# Fitting a minibinder to the strands and helices of a transferase

An exposed β-strand poses two chemical problems for a binder. Its backbone needs hydrogen-bond partners in the right register, and the side chains around it need a complementary surface. This site, on a 4'-phosphopantetheinyl transferase domain-containing protein from Candidatus Paracaedibacter acanthamoebae, combined such a strand with a neighboring leucine-rich helix.

Target sequence: MAIDFTALYKKRIPFALRRQLTHLIVLSLRPDIKDLEICRDIFGRPYLHSSNSTTELPLISISHSGAWIGVILSDPITYATLDLEDMTLSRSYTNLSNNFFSETEKDLVLTQGIVGFFKLWTAKEAMAKWQGEGINFALKLDIGHALQSTPLKQPIQVYVEGKEYTLVQDILADHLFYTICQGS

Starting minibinder, 70 residues: MEKKAEATVEGNRIVLYYIQTPKGGILPLLFFKLKDDDDDDDDDDDDDDDDSLSSFLSELFPTMLAVVSS

Modelled complex:
Amino acid sequence: MAIDFTALYKKRIPFALRRQLTHLIVLSLRPDIKDLEICRDIFGRPYLHSSNSTTELPLISISHSGAWIGVILSDPITYATLDLEDMTLSRSYTNLSNNFFSETEKDLVLTQGIVGFFKLWTAKEAMAKWQGEGINFALKLDIGHALQSTPLKQPIQVYVEGKEYTLVQDILADHLFYTICQGS
Amino acid sequence: MEKKAEATVEGNRIVLYYIQTPKGGILPLLFFKLKDDDDDDDDDDDDDDDDSLSSFLSELFPTMLAVVSS
């Protein structure tokens, strides 16, 4: 079951504007792509399309929270996913922790508070995106031990179910928590 | 490495961050704050046609290009 986060946001970018801004971000990164479109598959995952490109189009990951939009363009070898969350908009992270996290993960939240919660939450979201899975896949994983001791900005290796992930986590503007995920 | 650019367009502050990913790639993050517009209520149809949105986007795009090119 997914939790409706819209009640946690005080301000957010209107949907129509967010779509236009996201398109401009991709254009600024790849102004060479003619007739660029951002499309979604039947599972809602974004991909790039061009009716008139002879080059291989990059992979895309998109995340938004409140007034923030994040975009990563990557190729298959460097495929990266992103989750970002404005920590000022969350009001009930302890309930999310109690309902969804393992005991080890709950202990991380108890010791690190809201930062510990978003370490876990954004990591799980980004890992689920990387696998092409929903959040329920990642919520079943226990990643608390991997995340509890690593400083922000430092790469984190996470090994789960025979797969290696490299994560980087940081806080921007004192309130935007993000995770970048790259699997192997 | 982090690159940052700021602009103000029609009273809205825009902040762009570009962050290098662990295995290569660049992460643009956009921060957009609406000036004193507390939600999409009271859209008094103040000529919110494409000119206003087009003007905003036309000011923002060159800034995005400049940061990526640097």
């Amino acid at each position: 079951m997914a939790i409706d986060f819209t009640a946690l946001y005080k301000k957010r970018i209107p949907f129509a504007l967010r779509r236009q801004l996201t398109h401009l971000i991709v254009l600024s990164l790849r102004p060479d792509i003619k007739d660029l479109e951002i499309c979604r598959d039947i599972f809602g995952r974004p991909y790039l399309h061009s009716s008139n490109s002879t080059t291989e189009l990059p992979l895309i990951s998109i995340s938004h929270s409140g007034a923030w939009i994040g975009v990563i363009l990557s190729d298959p070898i460097t495929y990266a996913t992103l989750d970002l969350e404005d920590m000022t908009l969350s009001r009930s992270y302890t309930n999310l922790s109690n309902n969804f996290f393992s005991e080890t993960e709950k202990d991380l939240v108890l010791t690190q508070g809201i930062v510990g919660f978003f370490k876990l939450w954004t990591a799980k979201e980004a890992m689920a995106k990387w696998q092409g899975e929903g959040i329920n896949f990642a919520l079943k994983l226990d990643i608390g031990h991997a995340l509890q001791s690593t400083p922000l900005k430092q790469p984190i290796q996470v090994y789960v179910e025979g797969k290696e992930y490299t994560l980087v986590q940081d806080i921007l503007a004192d309130h935007l928590f993000y995770t970048i995920c790259q699997g192997s | 490495m982090e690159k940052k650019a700021e602009a103000t367009v029609e009273g809205n502050r825009i902040v762009l961050y570009y962050i290098q990913t662990p295995k290569g790639g660049i992460l643009p993050l956009l921060f957009f704050k609406l000036k004193d517009d507390d939600d999409d209520d009271d859209d008094d149809d103040d000529d919110d046609d494409d000119d206003s949105l087009s003007s905003f986007l036309s000011e923002l795009f060159p800034t995005m290009l400049a940061v990526v090119s640097s």

All structures and outcomes here were computed, and none was measured in the lab.

At the start, the binder's third strand paired with the target's backbone at Ala67, Ile69 and Val71, while its helix lay along target Leu24 and Ser28. Each variant was built on the best design so far and compared with it.

## 1. F31E

Binder Phe31, on the third strand, rested against target Trp68. With glutamate there, the variant ranked worse and could not be placed reliably on the target. Trading an aromatic ring for a carboxylate probably cost hydrophobic contact with the tryptophan.

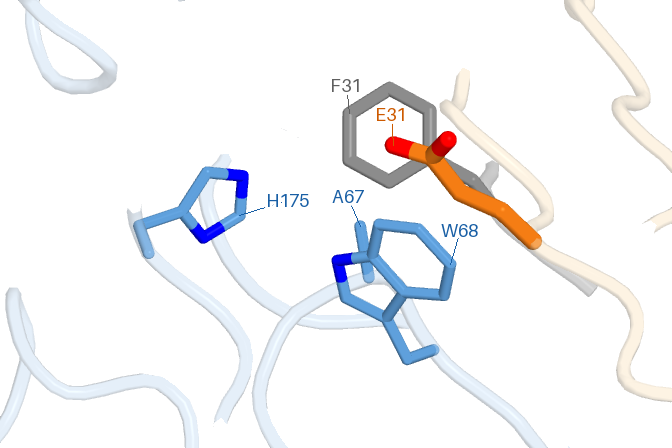
F31E near target Ala67, Trp68 and His175, with the old side chain gray, the new one orange and target residues blue. Throughout, dashed lines are the polar contacts of just the one model drawn; the description keeps to bonds found in a majority of the models.

## 2. P22E + K23S + F31E

Two loop mutations joined F31E. Binder Pro22 had touched target Thr166 and Val168, and Lys23 had made a backbone hydrogen bond to target Gln182. The calculation disfavored the combination and left its position uncertain. F31E alone had done likewise, so the loop mutations' effects were unclear.

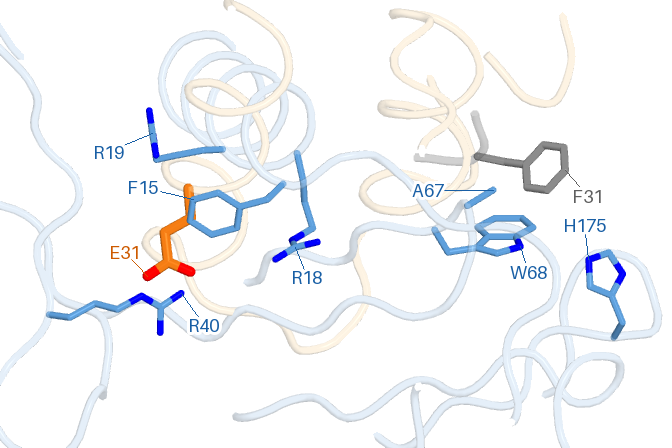
F31E, overlaid on the earlier pose, with target residues including Ala67, Trp68 and His175.

## 3. P22K + G24E + L27Y

In the binder, Pro22 lay against target Thr166 and Val168, Gly24 had no steady partner, and Leu27 nestled among target Val71, Ile72, Leu82 and Ile180. Predicted affinity fell, with no dependable pose. Tyrosine may have been too large and polar for that aliphatic patch, though either new charge could also have hurt.

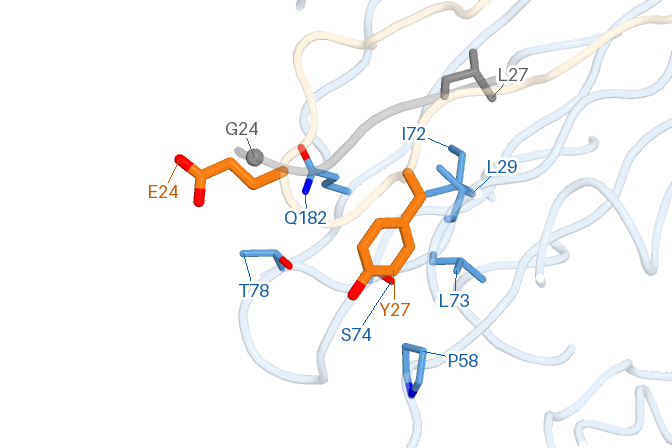
L27Y and G24E, overlaid on the earlier pose, near target Ile72, Leu73, Ser74 and Thr78.

## 4. L29R

Binder Leu29, midway along the third strand, only grazed a largely nonpolar patch including target Leu82, Leu84, Leu172 and Tyr178. Arginine scored below it, and the complex became uncertain. Even a loosely filled hydrophobic space is probably a costly place for a charge.

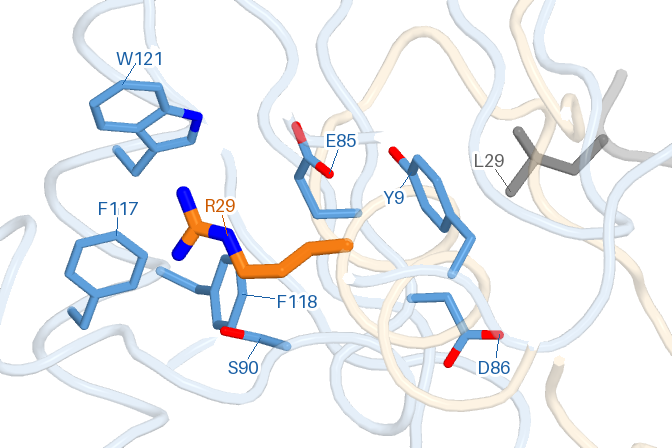
L29R, overlaid on the earlier pose, with target residues including Glu85, Asp86 and Trp121.

## 5. L27K + L29F + F56L

These mutations replaced binder Leu27 in its aliphatic patch, the lightly engaged Leu29, and Phe56, a helix residue without steady target contact. The modelled interaction got weaker, and no trustworthy arrangement emerged. Burying lysine near target Ile72 and Leu82 was a plausible cause, but was not tested alone.

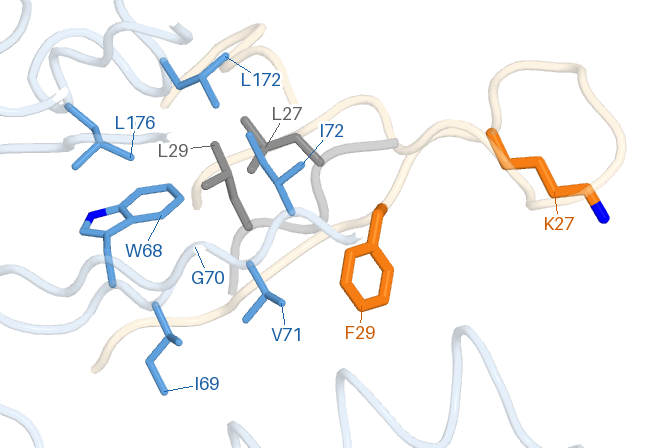
L29F and L27K, overlaid on the earlier pose, beside target Trp68 through Ile72 and Leu172.

## 6. L30K

Binder Leu30 touched target Leu21 and Ile25 while its backbone paired with Ile69. The lysine variant was disfavored by the calculation and had no well-defined placement. Lysine can form the same backbone bonds, so the likely problem was its charge against the helix's hydrophobic face.

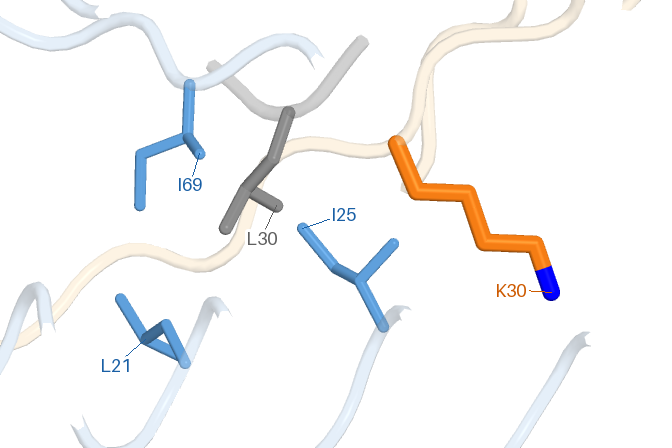
L30K, overlaid on the earlier pose, near target Leu21, Ile25 and Ile69.

## 7. Y17N + F31Q + F61Y

Three binder aromatics changed: Tyr17 by target Trp68 and Leu172, Phe31 by Trp68, and Phe61 by target Leu24, Leu27 and Ser28. The variant ranked worse, without a credible pose. All three mutations added polarity, and removing both rings beside Trp68 may have been especially costly.

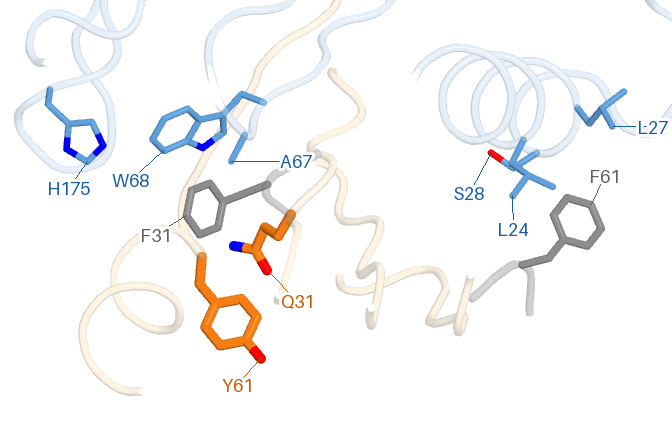
F31Q and F61Y with target Leu24, Leu27, Ser28 and Trp68.

## 8. P22Q

This time binder Pro22, the loop's contact with target Thr166 and Val168, changed alone. Predicted affinity fell, and the binder's location was again in doubt. Proline probably supplied both a compact nonpolar surface and a restrained turn, which would also fit the earlier glutamate and lysine variants.

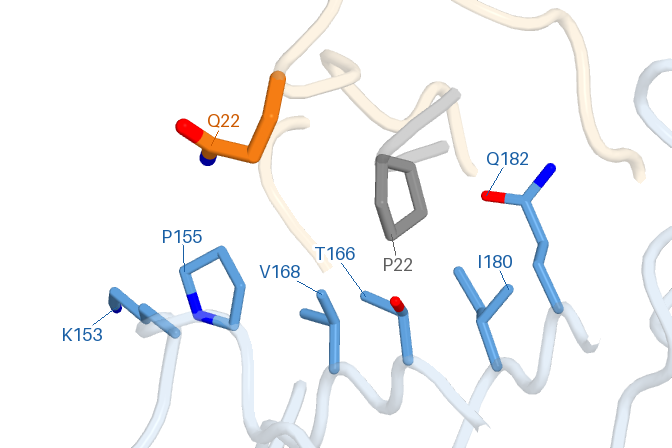
P22Q, overlaid on the earlier pose, near target Pro155, Thr166 and Val168.

## 9. K23G

Binder Lys23 leaned on target Gln182 and made a backbone hydrogen bond to it. Removing the side chain left the ranking about level, and the starting design was retained. Gly23 merely brushed target Thr78 and Gln182, suggesting that the lysine's contacts contributed little.

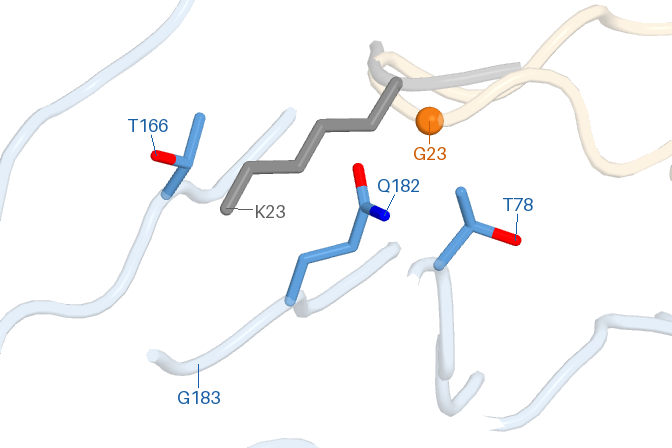
K23G near target Thr78, Gln182 and Gly183.

## 10. F61L

On the binder's helix, Phe61 met target Leu24, Leu27 and Ser28. Leucine scored far above it, and this variant became the best design so far.

Leu61 itself touched only target Leu24, but the binder's strand changed too. Its Pro28 gained side-chain contact and backbone pairing with target Leu73, and its Leu30 reached target Leu29. Binder Pro28 left target Leu29, and binder Leu57 left target Leu24. The smaller side chain may have let helix and strand settle together more comfortably.

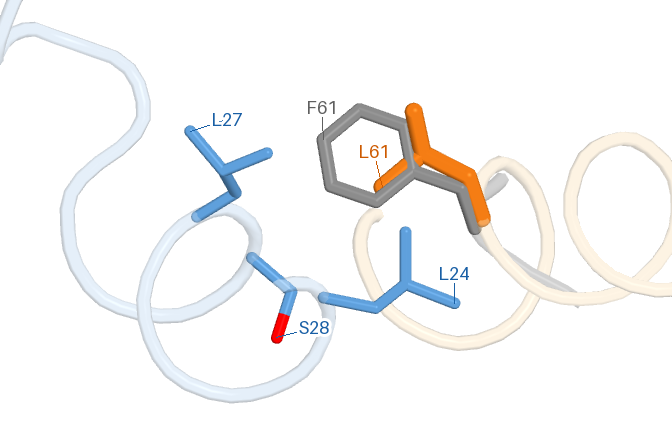
F61L against target Leu24, Leu27 and Ser28.

## 11. K23T + I26L + L34P

Binder Lys23 now hydrogen-bonded to the backbone of target Gly183, and Ile26 had no lasting contact. Leu34, just past the third strand, touched target Ile13 and Leu17 and paired with Ala67. With all three replaced, the modelled interaction got much weaker.

None of the new residues held a steady contact, and binder Thr21 lost target Gln182. Proline lacks a backbone NH and may have disrupted the pairing in this pose, but its share of the loss was not isolated.

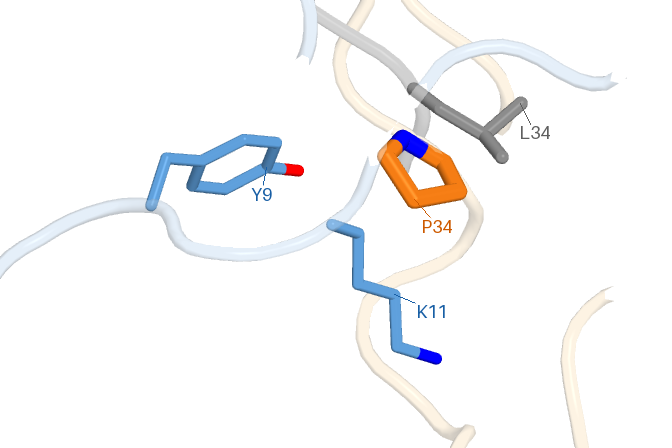
L34P near target Tyr9 and Lys11, with the old binder overlaid on the new pose.

## 12. P28L

Binder Pro28 sat against target Leu73 and paired with its backbone. The leucine variant ranked worse.

The pose shifted: Leu28 paired with target Val71 and touched target Ile25 and Leu29. Binder Tyr17 gained target Trp68 and Thr21 gained Ile72 and Ile180, while contacts from binder Ile19 to Ile180, Thr21 to Gln182 and Leu27 to Ser74 disappeared. These exchanges did not clearly explain the decline.

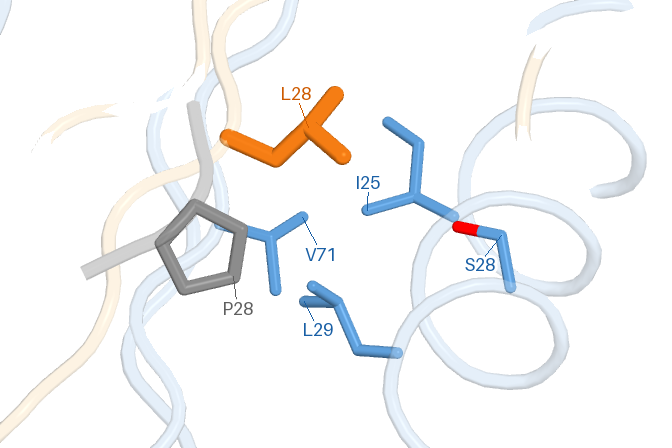
P28L near target Ile25, Leu29 and Val71, with the old binder overlaid on the new pose.

## 13. M1I + G25H + K33H

Binder Met1 contacted target Tyr178, Gly25 skimmed Thr78, and Lys33 lay across Ala67 and Trp68. The trio scored below the best design so far. His33 kept the same partners and His25 engaged Thr78 more fully, but Ile1 hardly reached Tyr178. That loss may have mattered, though the contacts singled out no cause.

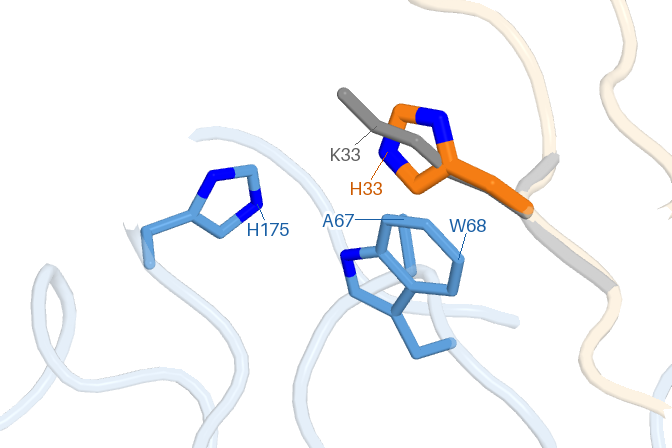
K33H beside target Ala67, Trp68 and His175.

## 14. Y17H + P28L + L34P

Binder Tyr17 only lightly touched target Leu172 and Tyr178 at this stage. Pro28 paired with target Leu73, and Leu34 paired with Ala67 beside Ile13 and Leu17. Predicted affinity rose, and all three mutations were carried forward with F61L.

In a shifted pose, His17 met target Trp68 and Leu172, Leu28 touched Ile25 and paired with Val71, and Pro34 rested on Tyr9. Binder Arg13 and Val15 gained target Phe5, and binder Tyr18 gained target Leu29, although some contacts near target Ser74, Ile180 and Gln182 were lost.

P28L and L34P had both appeared in disfavored variants, so their value seemed to depend on context. Together with Y17H, they may have enabled a pose that engaged the target's N-terminal aromatics.

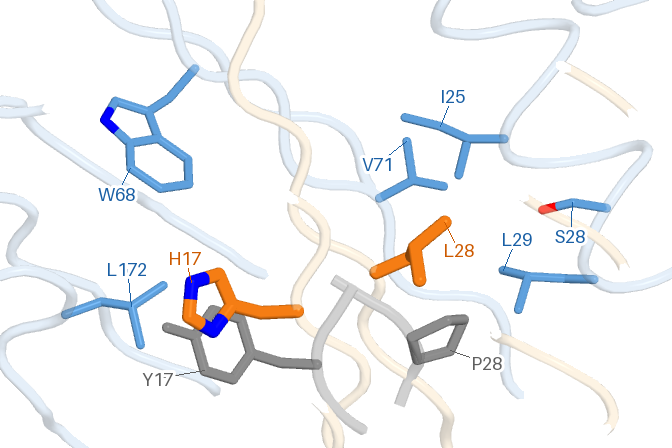
P28L and Y17H near target Ile25, Trp68, Val71 and Leu172, with the old binder overlaid on the new pose.

## 15. G25A + L30M + F31K

Binder Gly25 grazed target Leu73, Ser74 and Thr78, and Leu30 touched Ile25. Phe31 was now surrounded by target Phe5, Thr6, Tyr9, Ala67 and Trp68. The calculation disfavored this variant.

Ala25 engaged target Ile72 and Ser74, and Met30 added Leu21, but Lys31 kept only Ala67 and Trp68. Binder Arg13 and Val15 also lost target Phe5. Breaking up the aromatic cluster probably outweighed the gains.

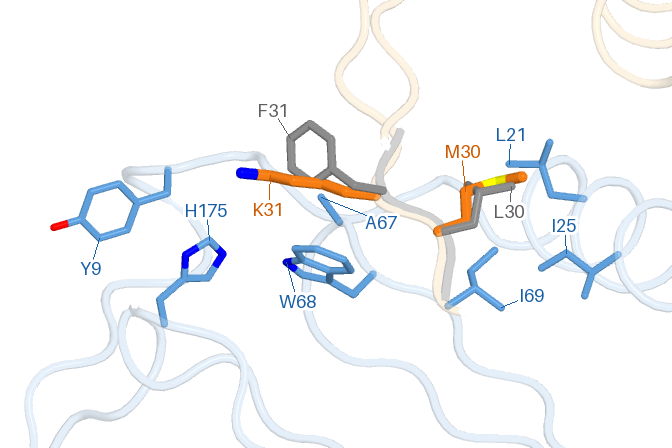
L30M and F31K near target Tyr9, Leu21, Ile25 and Trp68.

## 16. L30M + F31K + F32M

Alongside binder Leu30 on target Ile25 and Phe31 in its cluster, this variant replaced Phe32, which covered target Ile13, Leu17 and Leu21. It ranked far worse.

Backbone pairing survived and Met30 again reached target Leu21, but Met32 lost Ile13 and Leu17, and Lys31 lost Phe5, Thr6 and Tyr9. Removing neighboring rings likely weakened the packing on both faces of the strand.

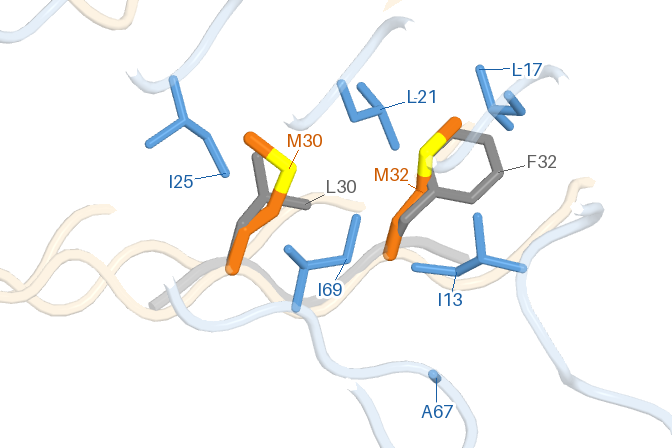
L30M and F32M near target Ile13, Leu17, Leu21 and Ile25.

## 17. F31K

Here the only mutation was at binder Phe31, amid target Phe5, Tyr9 and Trp68. Predicted affinity fell sharply.

Lys31 retained only target Ala67 and Trp68. Binder Arg13 and Val15 lost target Phe5, and binder Tyr18 lost target Leu29, which binder Leu65 picked up. The ring appeared to hold the cluster together, a job that lysine's flexible, charged chain could not do.

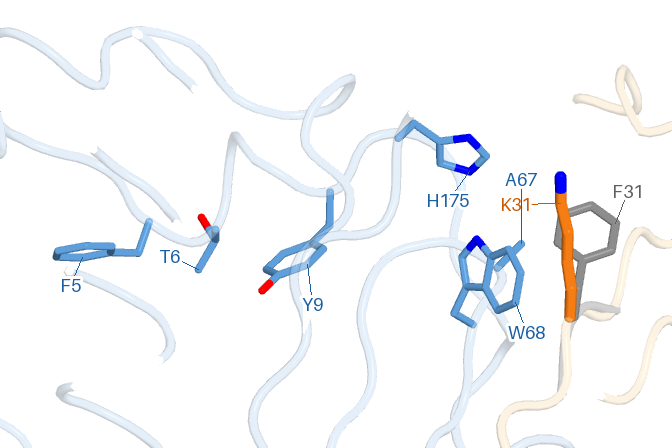
F31K among target Phe5, Thr6, Tyr9 and Trp68.

## 18. L30M + F31K + D43E

Binder Leu30 touched target Ile25, Phe31 filled the aromatic cluster, and the loop residue Asp43 had no regular partner. The modelled interaction got weaker.

Glu43 stayed unengaged, Met30 added target Leu21, and the Phe5 contacts vanished again, as did binder Ile19's contact with target Tyr178. As in variant 15, the decline was milder than with F31K alone. Met30 may have compensated partly, but it was never tested by itself.

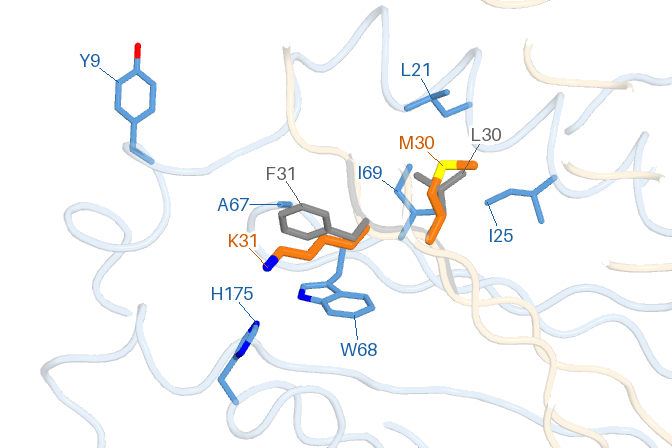
L30M and F31K with target Leu21, Ile25, Ala67 and Trp68.

## What this target wants

The best design overall was variant 14, carrying Y17H + P28L + L34P + F61L. It ranked far better than the start, with a confidently predicted interface.

Final sequence: MEKKAEATVEGNRIVLHYIQTPKGGILLLLFFKPKDDDDDDDDDDDDDDDDSLSSFLSELLPTMLAVVSS

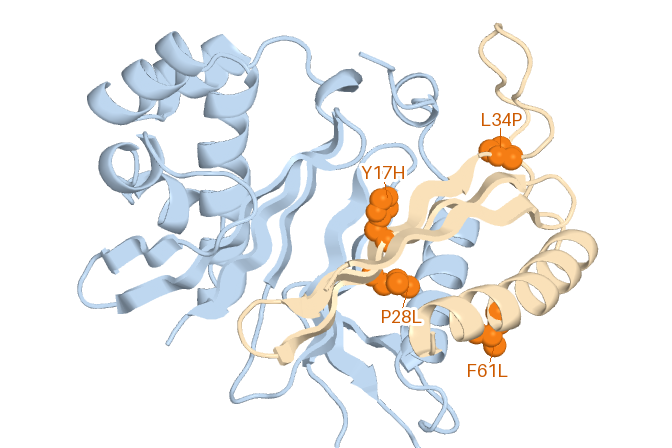
The final complex, with the target pale blue, the binder pale orange and side chains that differ from the start as orange spheres.

The predictions favored a hydrophobic strand whose backbone at binder positions 26, 28, 30 and 32 paired with target Leu73, Val71, Ile69 and Ala67. On one face, binder Leu27 and Leu29 covered the target's sheet, and Phe31 joined target Phe5, Tyr9 and Trp68. On the other, binder Leu28, Leu30 and Phe32 met the target's helix and nearby Ile13. The support was strongest for an aromatic ring at 31, and single mutations also favored nonpolar residues at 29 and 30.

Around that strand, the calculations preferred proline at binder position 22, against target Thr166 and Val168, and leucine over phenylalanine at 61, against target Leu24. Position 23 tolerated glycine. His17, Leu28 and Pro34 were favored as a set, with no evidence that any helped alone.

The predictions argued against polar replacements for binder Pro22 or Phe31 and, above all, against charges along the strand's hydrophobic core: every variant with one at position 27, 29, 30 or 31 ranked worse.